Biochemist: Which surface of the target, a DUF2384 domain-containing protein from a Gammaproteobacteria bacterium, does this 92-residue minibinder cover?

The target sequence: MFARTADTIDEDLQIQAGADNLTRDELAEAGITGFFAIAREWGINNDEARILLGNPSRSRFYELRKGNPAACHSLGDDELDRLAYLTGIYAMLNILYSADSHTDWLRNESNLPADALYRPWGLGSPLQYMLSGQLKALSDIHEYVNAERGGM

The starting binder: MDDDDDERFSSLVDEILDADAGGASVDTLVDIAESFLDDSWSSTAKSIVRFQIRYKFGRSSSSSSLSSSRRDELFDLLFRPLRRIDAAERRR

Modelled complex:
Amino acid sequence: MFARTADTIDEDLQIQAGADNLTRDELAEAGITGFFAIAREWGINNDEARILLGNPSRSRFYELRKGNPAACHSLGDDELDRLAYLTGIYAMLNILYSADSHTDWLRNESNLPADALYRPWGLGSPLQYMLSGQLKALSDIHEYVNAERGGM
Amino acid sequence: MDDDDDERFSSLVDEILDADAGGASVDTLVDIAESFLDDSWSSTAKSIVRFQIRYKFGRSSSSSSLSSSRRDELFDLLFRPLRRIDAAERRR
């Protein structure tokens, strides 16, 4: 339960808007830096990386890859959520596996129908599912890996 | 020991959660986290920590249900594995 006055709310909104812009810009820059480091370790090519970011235009993707601050600052909420899932998946896979093994985990394909009963991506590999381009796919992998980390 | 390291990271997570509950800005939360990251951490690992803190605490109060499972997630995700990855990945 919060108490606020009208005058305080007005002044806070103006200060908050300025602070929110700086915080969001720093969030976006940190996320882009982390993402391309992860993509390099995962051996993901530029087309795959673009899909994971939500299919930005090739021009915009190039500017992001270069670390152009203006391009980073233009990231929307969907792209920031993608970065959160991807960095989370990376960290949890390093709890579960060695660096070499978690990259292999992402590419481990299965054709066994029984495996489709126990995983959200069905047949194929986790990376193939993530490359569907859907935010839900990243969320599903994140949830699955988090459950495996916790032992359930 | 190893128990001292786990306890130190657990205390850091508690400090971040307590500061957030007390109304600290996200910049303050990042400063708390970065105070525990020494020079052995790469700039990339520090960027991931900055991102995760800003994402989890700075996007609004809508995801402010900071339960004990959130505490465990933050501990396991942010500090232990990132330190190891940083040591393996970065060279000077």

Structural biologist: A mostly helical face. Binder helix 3 lies across target L27, A30, G31 and A84, with charged residues nearby, while helix 4 reaches target I95 and R149. All structures and binding outcomes here are computed, not measured.

Biochemist: Take S47F, R59V, R84Q and E89R. S47 touches target T33, R59 pairs with D77 and D81, R84 hydrogen-bonds to the N94 backbone, and E89 sits near E41. What is the expected outcome?

Structural biologist: Likely impaired relative to the start, which remains the baseline. No reliable pose emerges. Losing the R59 salt bridges may contribute, but the substitutions can't be separated.

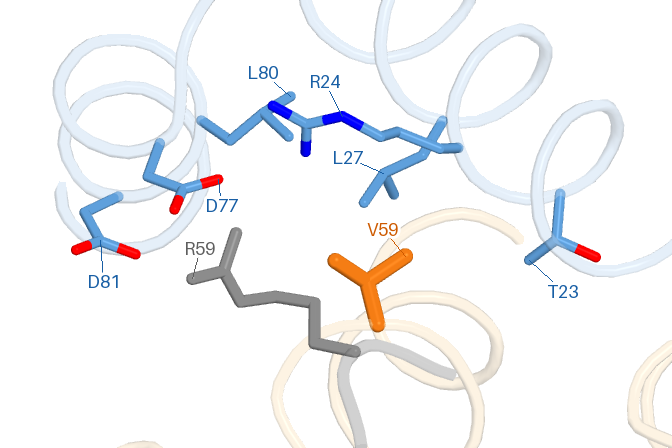
R59V near target R24, D77 and D81, with the old side chain gray, the new one orange and target residues blue. Throughout, dashed lines are the polar contacts of just the one model drawn; the text goes by what most predictions agree on, which may be fewer bonds.

Biochemist: Say we make S47L, I48A and G58Y in helix 3. S47 touches target T33, I48 grazes G34 and T87, and G58 has no lasting partner. Gain, loss or no real change?

Structural biologist: A predicted gain, so this becomes the baseline. The binder shifts: L47 packs against target T33 and G34, A48 against T87, and Y58 against R24 and L27, also hydrogen-bonding to R24. Added surface and a closer fit plausibly help, though no substitution earns the credit alone.

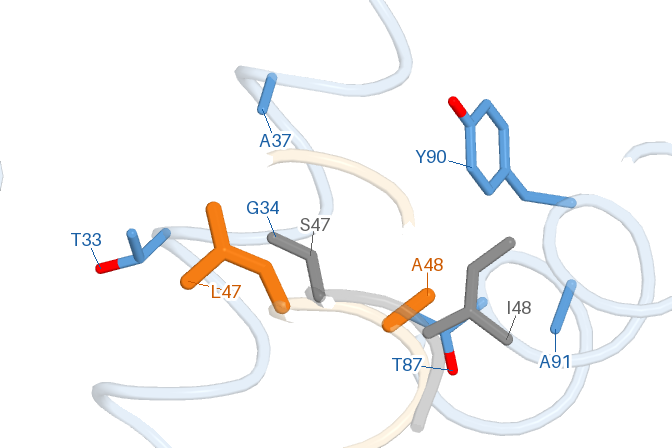
S47L and I48A near target T33, G34 and T87, with the old binder laid onto the new pose.

Biochemist: T44 now lies against target A37, I38 and Y90 and hydrogen-bonds to E41, while L77 brushes A91, I95 and R149. With T44I and L77A, does the binder hold on differently?

Structural biologist: Yes, it is predicted to hold less well, and its placement is uncertain. Isoleucine lacks the hydroxyl that suits E41, which may matter.

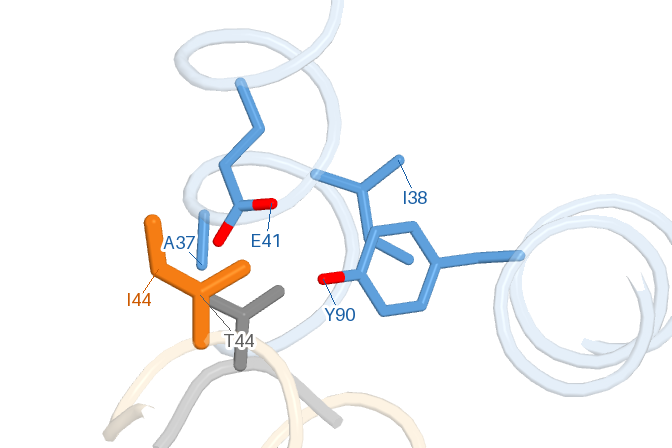
T44I near target A37, I38, E41 and Y90, laid onto the earlier pose.

Biochemist: What should we expect from A45F with F51L? A45 hardly reaches target Y90 and N94; F51 contacts L27, A30, G31, L83, A84 and T87.

Structural biologist: Likely weaker than the baseline. In a shifted pose, F45 meets target Y90, A91, N94 and I95, but L51 keeps only A30 and G31. Leucine probably underfills the hollow left by those small residues, although F45 could also be responsible.

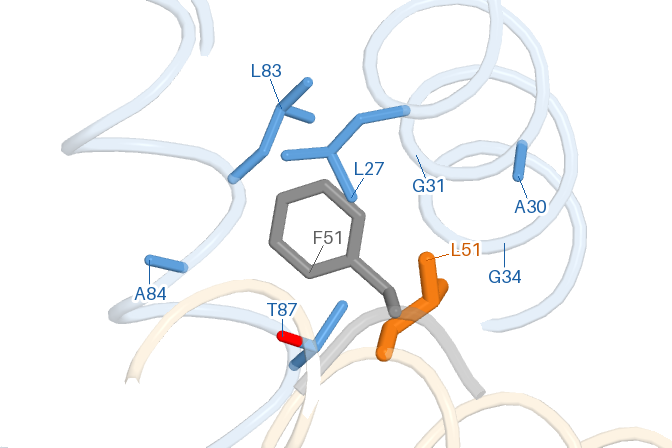
F51L among target L27, A30, G31, L83, A84 and T87.

Biochemist: Consider S42M, R83I and R90M. Loop residue S42 skims target Y90, and neither helix 4 arginine has a steady partner. Gain or loss?

Structural biologist: A large predicted loss, without a trustworthy pose. The old contacts don't explain it.

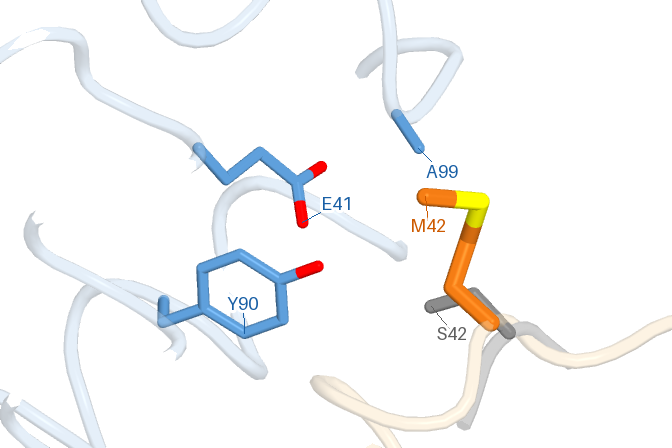
S42M near target E41, Y90 and A99.

Biochemist: Does the grip change with A48H, Q52L and D76Y? A48 rests on target T87, Q52 hydrogen-bonds to T87 and the A84 backbone, and D76 pairs with R149.

Structural biologist: Yes, the modelled grip is far weaker, and the binder has no dependable position. Leucine can't make those hydrogen bonds, tyrosine can't make the salt bridge, and histidine may crowd T87.

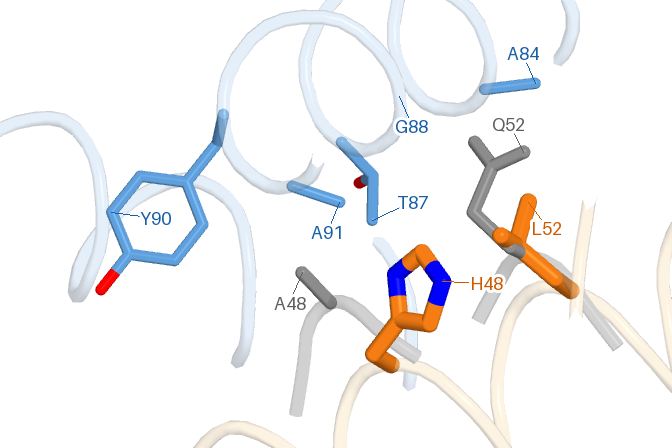
Q52L and A48H near target A84, T87 and G88.

Biochemist: And the outlook for L47F, A48R, R54W and L77M? L47 covers target T33 and G34, A48 meets T87, R54 pairs with E26, and L77 lightly touches the I95 region.

Structural biologist: Likely much impaired, with no clear pose. Bulk at 47 and 48 might push the helices apart, and tryptophan gives up a salt bridge.

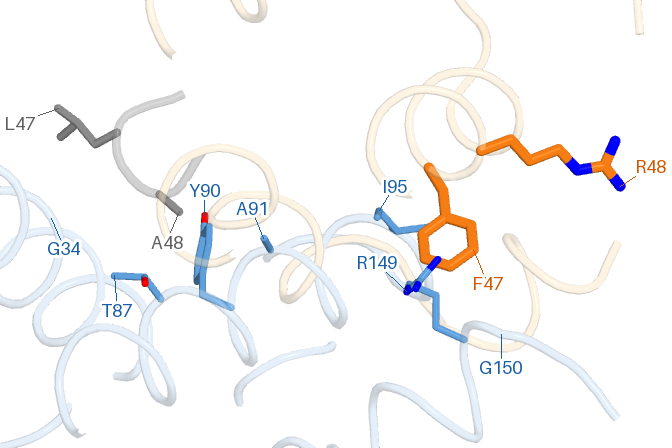
L47F and A48R near target G34, T87 and Y90, laid onto the earlier pose.

Biochemist: Suppose we make A45L alone, where alanine scarcely reaches target Y90 and N94. Gain or loss?

Structural biologist: A computed gain, and we carry it forward. L45 packs against both residues, apparently filling space that alanine leaves empty.

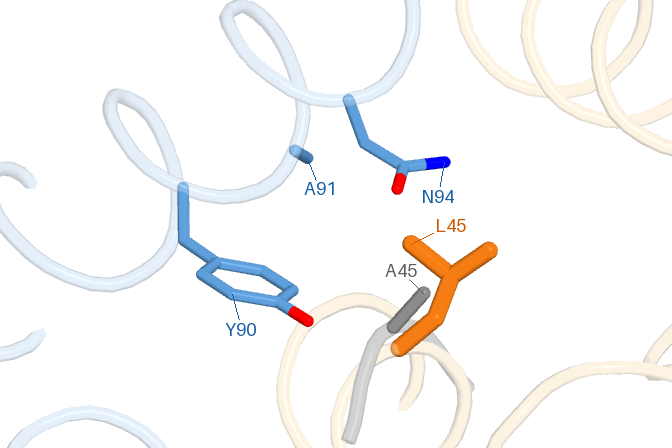
A45L beside target Y90, A91 and N94.

Biochemist: D27, in helix 2, hydrogen-bonds to target T23 near the like-charged E26, and Q52 bonds to A84 and T87. Do D27N and Q52V alter the hold?

Structural biologist: Yes, it is predicted to loosen greatly. The binder moves, N27 has no steady contact, and V52 merely touches target T87. Both designs replacing Q52 fare badly, suggesting its hydrogen bonds matter, though neither isolates it.

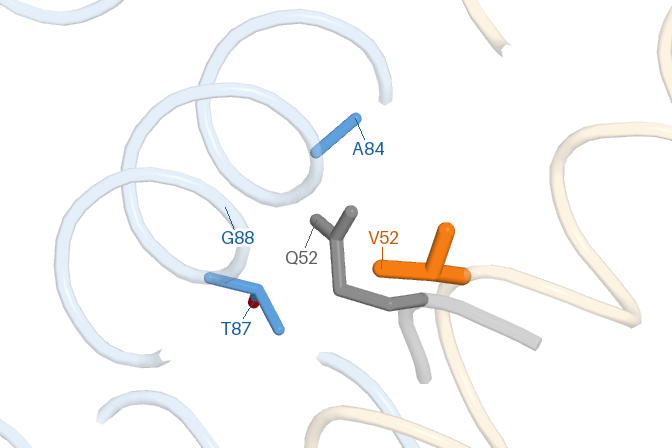
Q52V beside target A84, T87 and G88.

Biochemist: What is expected of T44F, L45Y, L47S and I85Y? T44 bonds to target E41, L45 meets Y90 and N94, L47 covers T33 and G34, and I85 touches I95.

Structural biologist: Likely far below the baseline, with no credible pose. Three aromatic rings may be hard to accommodate, while serine probably surrenders packing at 47.

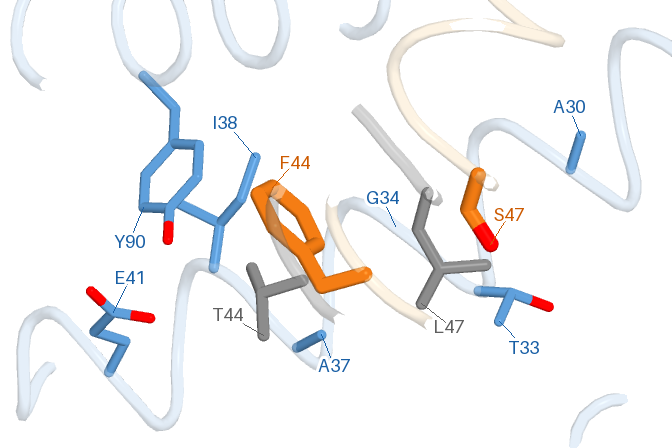
T44F and L47S near target T33, G34, A37 and E41.

Biochemist: Say we make only Y58R, replacing the tyrosine that lies on target R24 and L27 and hydrogen-bonds to R24. Gain or loss?

Structural biologist: A predicted loss. R58 still touches both, but the hydrogen bond goes and the pose shifts. Placing a positive charge beside R24 probably adds repulsion.

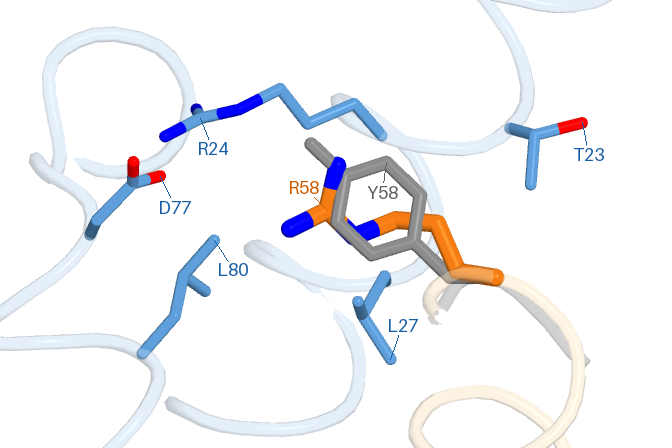
Y58R beside target R24 and L27.

Biochemist: Would M1D and R84A change the hold? M1 has no regular partner. R84 touches target I95 and bonds to the backbone of R149, close to its positive charge.

Structural biologist: Yes, the binder is expected to hold better, giving a new baseline. A84 keeps target I95, binder A88 joins it there, and D1 stays unengaged. Relieving repulsion with R149 is a plausible reason, though D1 may contribute.

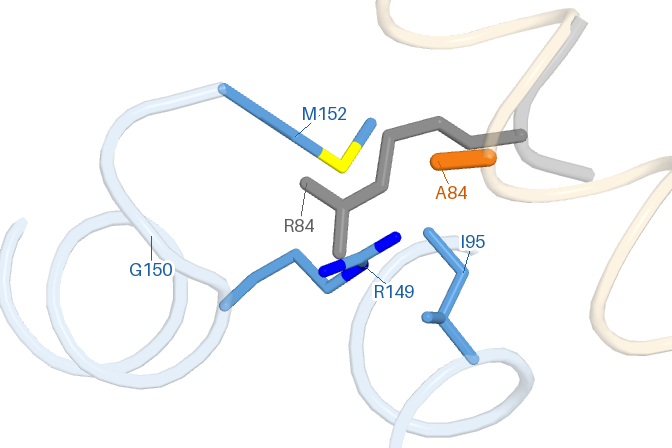
R84A near target I95 and R149.

Biochemist: How should I85F with R92S fare? I85 rests on target I95, and the terminal R92 hydrogen-bonds to the N94 and Y97 backbones.

Structural biologist: Likely worse. F85 still meets I95, but S92 makes no lasting contact, and binder E89 loses its bond to target N94. Serine is probably too short to anchor the tail.

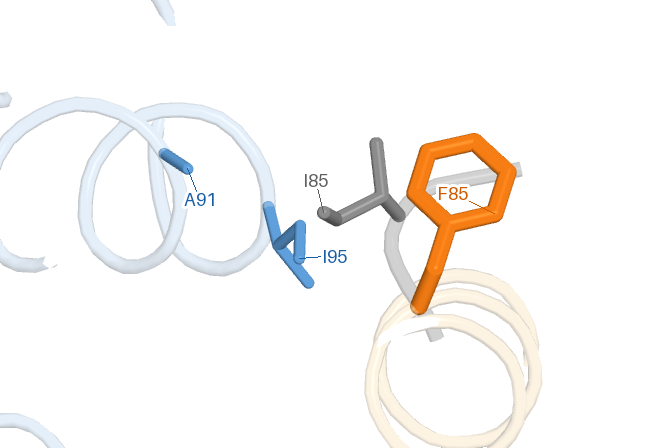
I85F beside target A91 and I95.

Biochemist: Take T28E, L37V, S65A and R80D, all at positions without steady target contacts. Gain, loss or no real change?

Structural biologist: A modelled gain, and all four stay. Only D80 finds a partner, forming a salt bridge with target R149. That charge reversal is the likeliest explanation, though it isn't isolated.

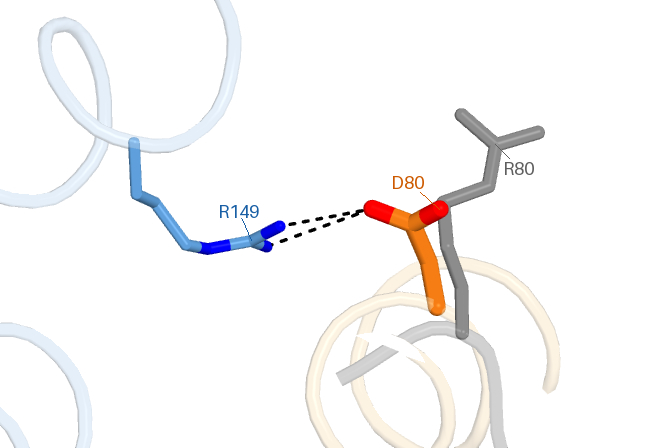
R80D beside target R149.

Biochemist: G22, in helix 1, has no steady contact, and P81 grazes target I95 and R149. Do G22A and P81L affect the hold?

Structural biologist: Yes, it is predicted to tighten, so both are kept. L81 only brushes target A91, M92, I95 and R149, and A22 has no partner. Elsewhere, binder V26 gains contact with target T23, and R54 pairs with E26. Replacing glycine and proline may steady the helices.

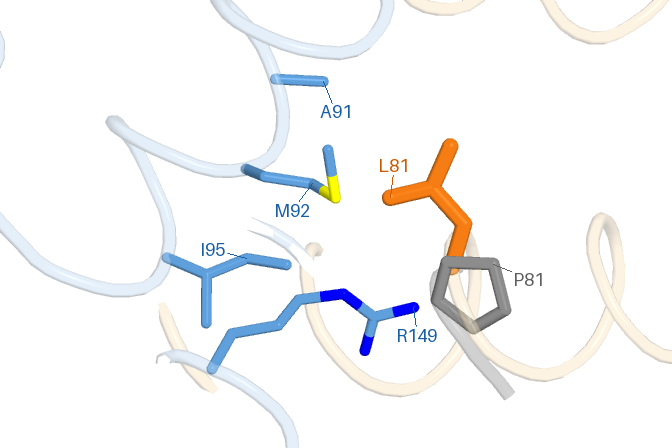
P81L near target A91, M92, I95 and R149.

Biochemist: Which design comes out best overall?

Structural biologist: That last one, with a confidently modelled interface and far better predicted binding than the start.

Its sequence: DDDDDDERFSSLVDEILDADAAGASVDELVDIAESFVDDSWSSTLKLAVRFQIRYKFYRSSSSSALSSSRRDELFDLLFDLLRAIDAAERRR

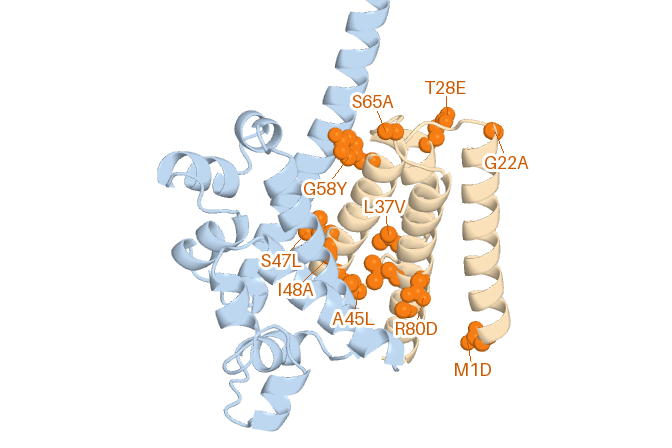
The final complex, with the target pale blue, the binder pale orange and side chains differing from the start as orange spheres.

Biochemist: So what does this target want from a binder?

Structural biologist: The predictions favor a closely fitted helix 3: aromatic F51 over target A30 and G31, leucines at 45 and 47, and a small residue at 48. Around that core they favor hydrogen bonds from T44, Q52, Y55 and Y58 to target E41, T87, D81 and R24 respectively, with R54 and R59 countering target E26 and D81. On helix 4, they favor aliphatic side chains at 84, 85 and 88 around target I95, an acid at 80 facing R149, and R92 reaching the target backbone.

They argue against positive charge beside target R24 or R149, bulk at binder 48, and hydrophobic replacements for T44 or Q52. Only A45L and Y58R appear alone, so the other preferences are less certain.